Side-chain substitutions in a nanobody modelled against a Marinimicrobia four-helix bundle

The starting design was a 124-residue nanobody that sat against the helices of a four-helix bundle protein from a Marinimicrobia bacterium, mainly through CDR2 and CDR3. The structures and all effects on binding described here were computed, not measured.

Target (possibly one domain of the full protein): MASFKELEVFKLSVQYVKSIYQITKSYPKEEKYGLISQLRDAAIGIPPCIAESTGRRTANDRKHFIDIALASLYETHSQLIVSEALEYIAKERLNNAEPFIEKLKAKLIAYQNSIKDRPSST

Starting nanobody: QVQLQESGGGLVQAGGSLRLSCAASGRTSSIRVMGWFRQAPGKEREFVAAIHLRSGYTYDADSVKGRFAISRDNAKNTVYLQMNSLKPEDTAVYYCAASRYNWLRSLTGPNAYWGQGTQVTVSS

A model of the two together, with the target as the first chain:
Amino acid sequence: MASFKELEVFKLSVQYVKSIYQITKSYPKEEKYGLISQLRDAAIGIPPCIAESTGRRTANDRKHFIDIALASLYETHSQLIVSEALEYIAKERLNNAEPFIEKLKAKLIAYQNSIKDRPSST
Amino acid sequence: QVQLQESGGGLVQAGGSLRLSCAASGRTSSIRVMGWFRQAPGKEREFVAAIHLRSGYTYDADSVKGRFAISRDNAKNTVYLQMNSLKPEDTAVYYCAASRYNWLRSLTGPNAYWGQGTQVTVSS
């Protein structure tokens, strides 16, 4: 797992987690166990899914962990849209976040497309 | 917030089969991964199998691949471990675990939920 730390997609995913934590700081306290936790739990899972992918032997397993990371990214994006609709964040804040979301999405897809089986060893 | 109840353990002869169940209750909509671990006397707890609840994708330890199968019932918040071709080496306490996070190692993290365990004993 040592090599995952140098992956661009891993570094970008960590930056995204930081952004989600910063955004959710402004949410009402009643959302502590609602939207705050939902957004943070989904986002914080993206980097470790990338890392777990690098530890799997077969391409199918490796690609599946990236699918989980992508699903979590879509989950956070949808909840940010809900957050704006509830007026927890301004439309401008959502608009400013979306280019990074699209960049991370593209990097996850590109990384997934590059995945091959590890050489056979056990 | 989440409680896990295992069932189905017992004594079985080598070559036999057993099906474990783990029912989740409480705030189950927050759970993303569930799995099974086992611990034999004097040994460290080891991973057996896990399932990602939304996708249904499964992960098996090499030591049980082809013999054990994890599955879930979408409506009942329950996962199962079907154990076939049992060996004396499979004797252990089997624990159900659950995580609100989506990666496998979160099942052994500080926020994981655990059942109390169920004994499986395989006699020769």

Numbering runs sequentially along each chain rather than following an antibody scheme. The binder's CDR3, from Arg100 to Arg105, stretched across the target from Asp41 to Glu52 and also reached Phe65, Ile68 and Ser72. In CDR2, His52, Tyr57 and Tyr59 covered the target's Asp61, His64, Phe65 and Ile68. Binder Arg32 and Arg54 both formed salt bridges with target Glu75. Each variant was built on the best design so far, the incumbent, and compared with it.

The substitution p.Arg32Tyr, in CDR1, was disfavored by the calculation. The salt bridge to target Glu75 became a hydrogen bond, and binder Tyr59 lost its hold on target His64. A neutral hydroxyl is probably a poorer partner for this carboxylate than a positively charged guanidinium. The starting design remained the incumbent.

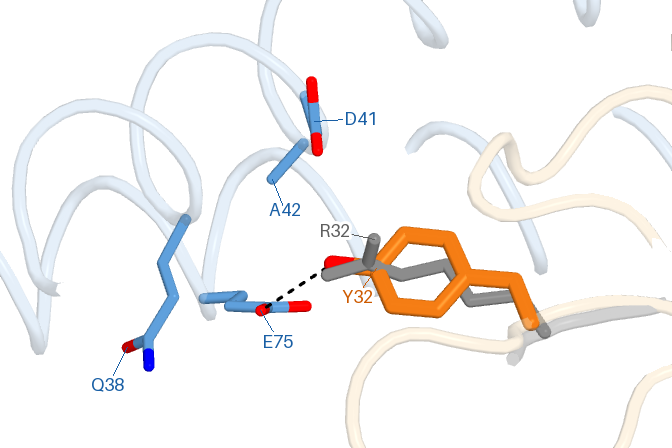
The p.Arg32Tyr substitution beside target Gln38, Asp41, Ala42 and Glu75, with the old side chain in gray, the new one in orange and target residues in blue. The close-ups each come from a single predicted structure, whose polar contacts are dashed; the discussion ignores those that don't recur across predictions.

In CDR2, p.His52Phe was predicted to boost binding. Histidine had rested against target Ile68, whereas phenylalanine reached both Ile68 and Phe65, so a nonpolar ring seemed the better match for this hydrophobic patch. Binder Tyr57 also gained contact with target Asp67 and Ile68, although Tyr59 let go of target His64 and Asn102 of target Gly45. This variant became the incumbent.

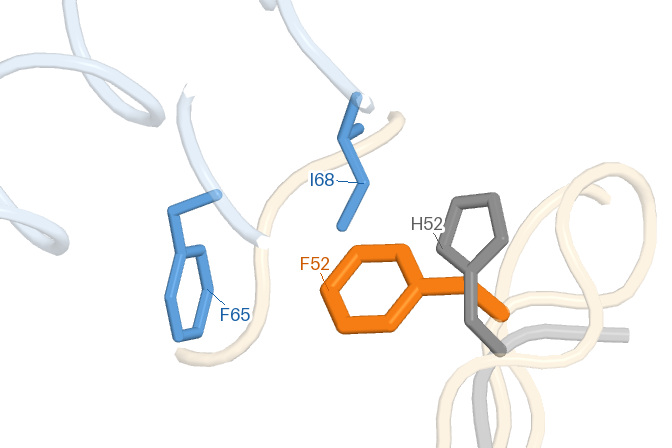
The p.His52Phe substitution with target Phe65 and Ile68.

With p.Trp103Ser, in CDR3, the modelled interaction got weaker. Tryptophan had spread over the target's Ile44, Gly45, Pro48 and Glu52. Serine touched Pro48 and hydrogen-bonded to Glu52, but that bond apparently could not make up for the surface left uncovered. Trp103 stayed.

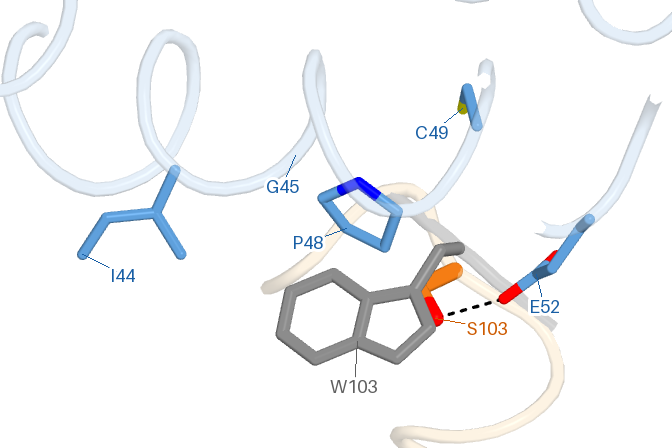
The p.Trp103Ser substitution with target Ile44, Gly45, Pro48, Cys49 and Glu52.

The CDR1 pair p.Ser30Ala + p.Arg32Pro was predicted to be severely damaging. Ser30 had made no stable contact, while Arg32 in this incumbent lay against target Asp41 and Ala42 and bridged to Glu75. The variant could not be placed reliably on the target, so there were no new contacts to read. Proline removes the charge and constrains the backbone, making it the likelier cause, but the two substitutions were not separated. Both were discarded.

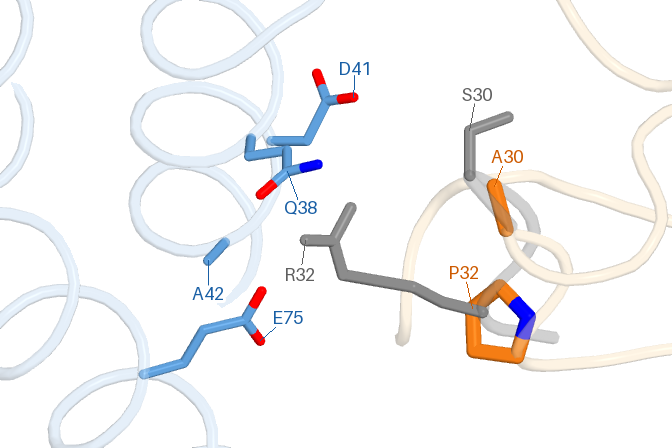
The p.Ser30Ala + p.Arg32Pro substitutions with target Gln38, Asp41, Ala42 and Glu75.

Combining p.Ser30Phe + p.Tyr59Phe left predicted binding about the same. The new ring in CDR1 found target Gln38. In CDR2, Phe59 kept the tyrosine's contacts with target Asp61 and Phe65 and added His64 and Ile68. The broader contact brought no evident benefit, and the incumbent was retained.

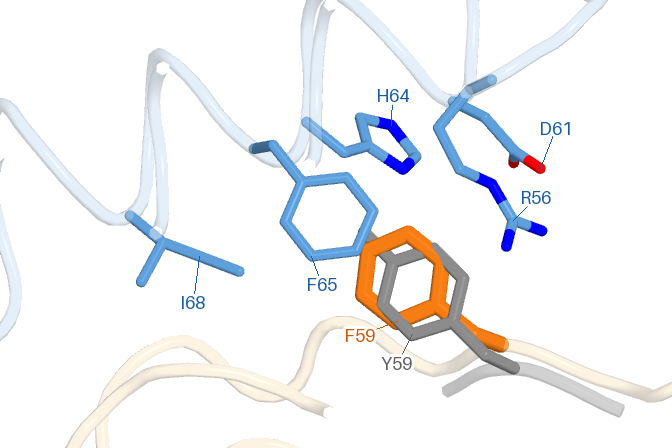
The p.Tyr59Phe substitution with target Arg56, Asp61, His64, Phe65 and Ile68.

The calculation strongly disfavored p.Tyr57Ser. This CDR2 tyrosine had lain across the target's His64, Asp67 and Ile68, with a hydrogen bond to Asp67. Serine only grazed His64 and Ile68, and a renewed contact between binder Tyr59 and target His64 did not compensate. A hydroxyl was presumably of little use without the ring to carry it to the target and cover the helix. Tyr57 was kept.

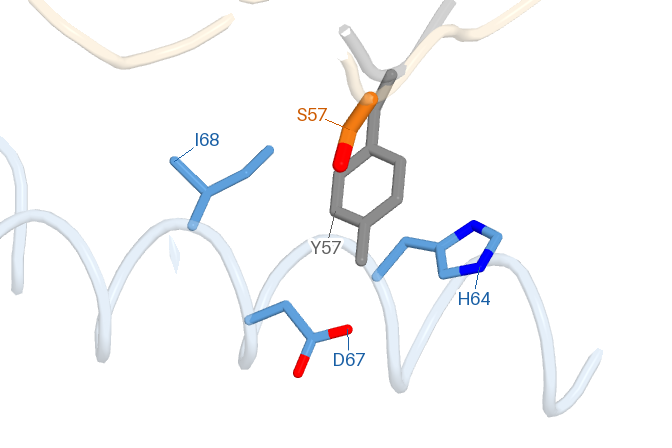
The p.Tyr57Ser substitution with target His64, Asp67 and Ile68.

Together, p.Tyr59Val + p.Tyr101Phe were predicted to be advantageous. Val59 kept contact with target Phe65 but gave up Asp61, and Phe101 in CDR3 sat against target Asp41 and Ile44 just as tyrosine had. Meanwhile binder Tyr57 traded target Asp67 and Ile68 for contact with Phe65 and a hydrogen bond to Asp61. The smaller valine may have made room for that shift, but neither substitution was tested alone, so the credit belongs to the pair. Both went into the new incumbent.

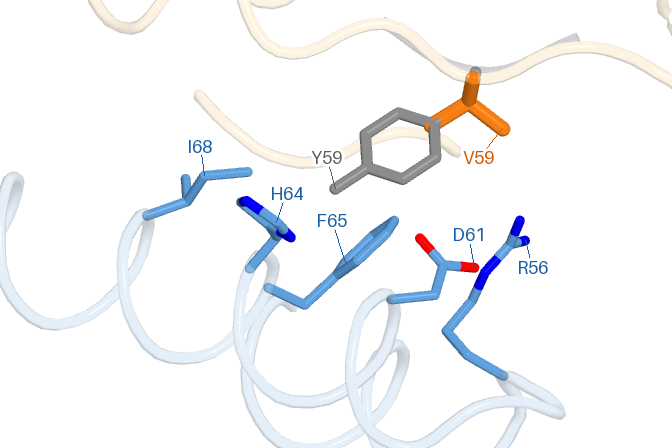
The p.Tyr59Val substitution with target Arg56, Asp61, His64, Phe65 and Ile68.

Back in CDR1, p.Arg32His was predicted to diminish binding sharply. Arginine had been hydrogen-bonding to target Gln38 as well as pairing with Glu75, and histidine held no lasting contact at all. Binder Tyr57 also came away from target Phe65, and Arg100 lay less closely against target Asp41, though Asn102 picked up target Ile68. Histidine is shorter and mostly uncharged at neutral pH, which would explain its failure to span the site. Arg32 stayed.

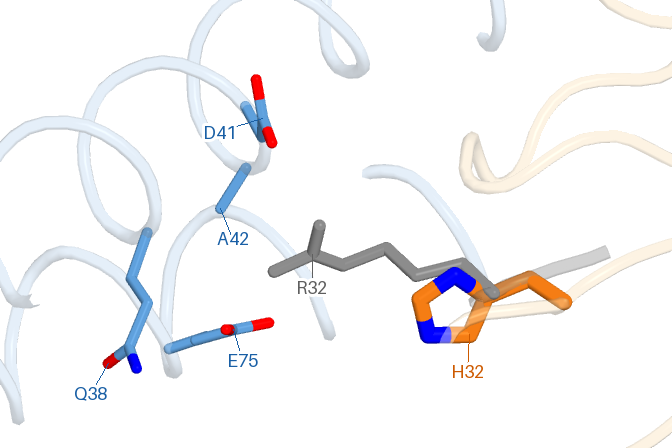
The p.Arg32His substitution with target Gln38, Asp41, Ala42 and Glu75.

For p.Trp103Gln + p.Leu104Ile, the modelled interaction became much weaker. Gln103 retained only target Pro48 from the tryptophan's footprint. Leu104 had touched target Phe65 and hydrogen-bonded through its backbone to Glu52, and isoleucine did neither. Binder Arg105 lost its own backbone bond to Glu52 and Val59 lost target Phe65, while Asn102 gained target Ile68. Removing the ring and placing a beta-branched residue next door may both have unsettled CDR3, in unknown proportions. Neither was carried forward.

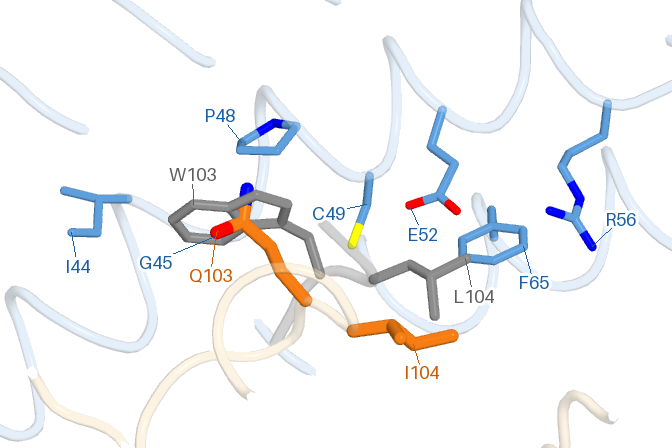
The p.Trp103Gln + p.Leu104Ile substitutions with target Ile44, Gly45, Pro48, Cys49, Glu52, Arg56 and Phe65.

The single substitution p.Trp103Tyr was favored by the calculation. Tyrosine gave up target Ile44 and Gly45, kept Pro48 and Glu52, and added Cys49. In CDR1, binder Arg27 also came into contact with target Tyr33. Taken with the serine and glutamine variants, this suggested that the position needed an aromatic ring, and that tyrosine fitted the surface around target Pro48 better than the bulkier indole. This became the incumbent.

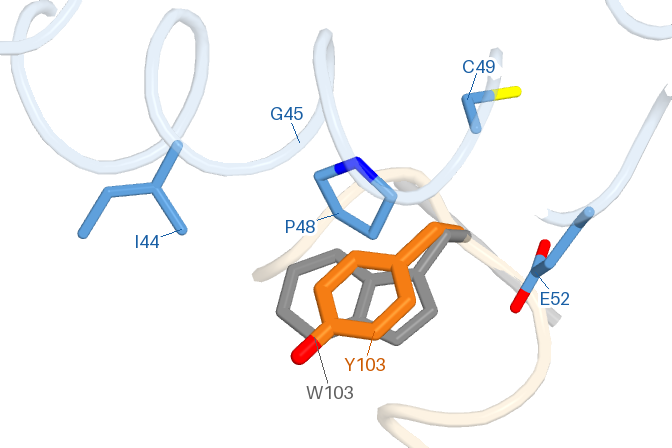
The p.Trp103Tyr substitution with target Ile44, Gly45, Pro48, Cys49 and Glu52.

In CDR2, p.Arg54Asn was predicted to be tolerated, with no real change either way. The salt bridge to target Glu75 disappeared, and asparagine merely brushed target Ala71. Binder Arg32 also paired with Glu75, which may be why this bridge was dispensable. With nothing gained, Arg54 was retained.

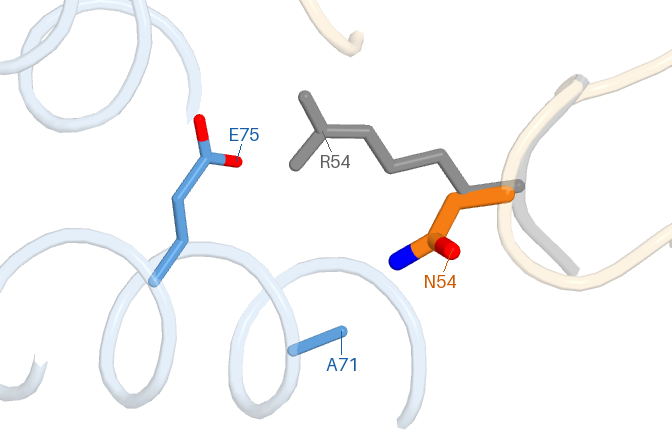
The p.Arg54Asn substitution with target Ala71 and Glu75.

The calculation was essentially indifferent to p.Arg27Tyr. This CDR1 arginine had leaned on Tyr33, in a loop of the target, and hydrogen-bonded to its backbone. Tyrosine made only a glancing contact there, so this interaction seemed to contribute little. The incumbent was unchanged.

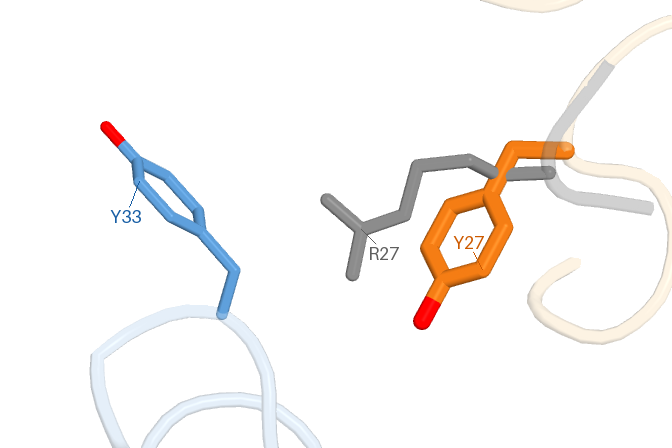
The p.Arg27Tyr substitution with target Tyr33.

With p.Arg105Asn, in CDR3, predicted binding stayed about level. Asparagine preserved the backbone hydrogen bond to target Glu52 and also nestled against that residue. A bond made by the main chain need not depend on the side chain, which probably explained the tolerance. Arg105 remained.

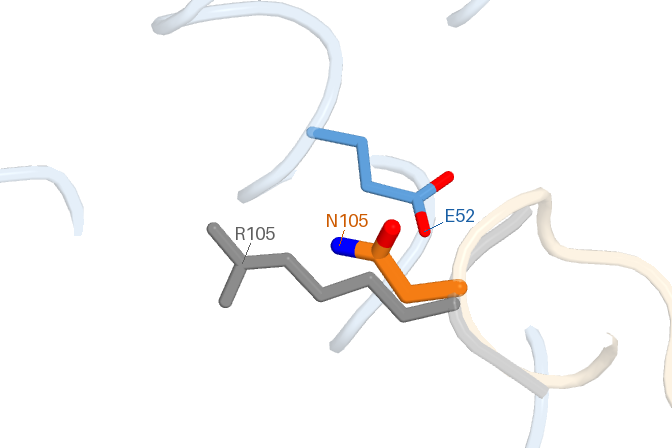
The p.Arg105Asn substitution with target Glu52.

A large drop in predicted binding followed p.Phe101Lys. Lysine still touched target Asp41 and Ile44 and even added a salt bridge to Asp41. However, binder Arg100 lay less closely against Asp41, and Tyr103 lost target Cys49 and Glu52. The ring, whether tyrosine or phenylalanine, may have braced CDR3 in a way that a flexible chain could not, and lysine may have competed with Arg100 for the same carboxylate. Phe101 was kept.

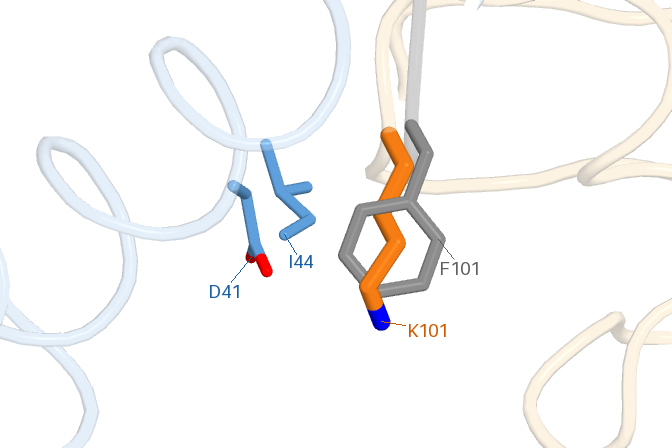
The p.Phe101Lys substitution with target Asp41 and Ile44.

In CDR2, p.Tyr57Leu was predicted to be highly damaging. In this incumbent the tyrosine hydrogen-bonded to target Asp61 and covered His64, Phe65 and Ile68, whereas leucine reached only Ile68. Binder Phe52 also lost target Phe65, and Tyr103 lost target Cys49. Serine had offered only a hydroxyl and leucine only hydrophobic bulk, so the site appeared to need tyrosine's reach and flat ring, perhaps with its polar tip. Tyr57 stayed.

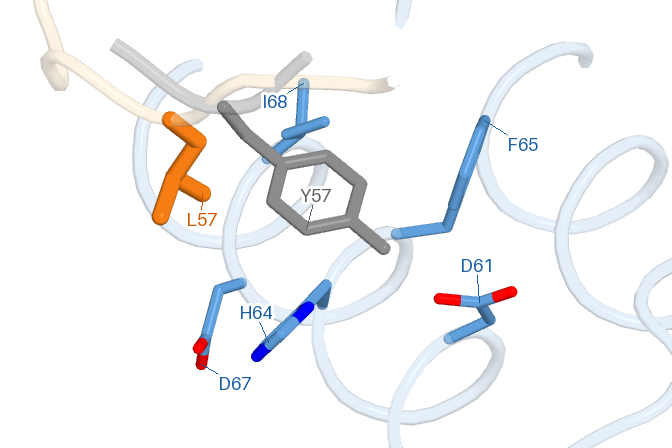
The p.Tyr57Leu substitution with target Asp61, His64, Phe65, Asp67 and Ile68.

The combination p.Arg32Met + p.Tyr103Ser was heavily disfavored by the calculation. Arg32 had engaged target Gln38, Ala42 and Glu75, and Tyr103 had covered target Pro48, Cys49 and Glu52. Without them, no dependable binding arrangement emerged. Losing the charge at one position and the ring at the other had each been unfavorable earlier, so both plausibly contributed, though methionine was never tested alone. The incumbent stood.

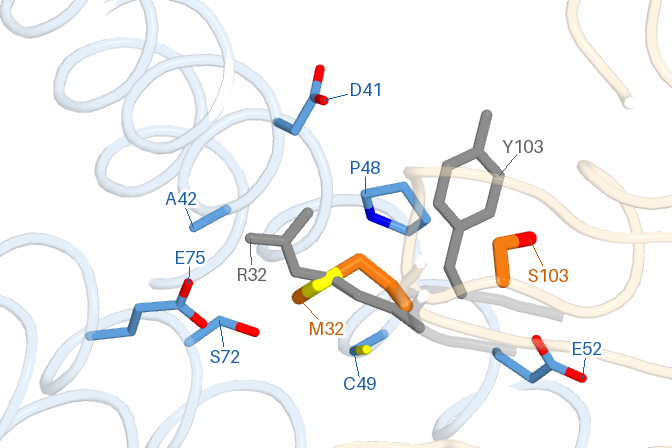
The p.Arg32Met + p.Tyr103Ser substitutions with target Asp41, Ala42, Pro48, Cys49, Glu52, Ser72 and Glu75.

In CDR3, p.Arg105Met made no appreciable difference to the modelled interaction. Methionine kept the backbone hydrogen bond to target Glu52, as asparagine had, supporting the idea that the main chain did the work here. It was not adopted.

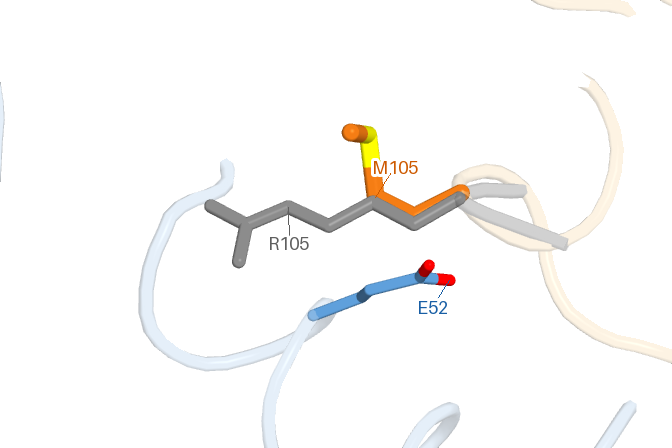
The p.Arg105Met substitution with target Glu52.

The best design overall carried p.His52Phe + p.Tyr59Val + p.Tyr101Phe + p.Trp103Tyr. The calculation favored it by a wide margin over the start, and its interface was predicted with confidence.

Final nanobody: QVQLQESGGGLVQAGGSLRLSCAASGRTSSIRVMGWFRQAPGKEREFVAAIFLRSGYTVDADSVKGRFAISRDNAKNTVYLQMNSLKPEDTAVYYCAASRFNYLRSLTGPNAYWGQGTQVTVSS

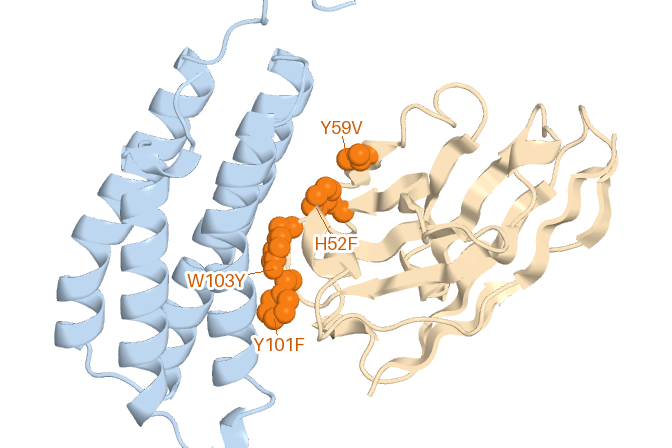
The whole final complex, with the target in pale blue, the binder in pale orange and the side chains that differ from the start as orange spheres.

Against this target, the predictions favor aromatic side chains over two helical patches, together with a long, positively charged anchor. The patch around target Phe65 and Ile68 prefers phenylalanine at binder position 52 and tyrosine at 57, the latter also bonding to target Asp61. The stretch from target Asp41 to Glu52 prefers rings at binder positions 101 and 103, with tyrosine the best of those tried at 103. Val59 and Phe101 are favored as a pair. The anchor is binder Arg32, linking target Gln38 and Glu75. The backbone bonds from binder 104 and 105 to target Glu52 look worth preserving, as do the bonds from Arg100 to target Asp41 and from Asn102 to target Ser72, although those two residues were never substituted.

Binder positions 27, 54 and 105 appear permissive, at least when changed singly. The predictions argue against replacing Arg32, putting non-aromatic residues at 57 or 103, or trading the ring at 101 for lysine, even when the trade adds a salt bridge.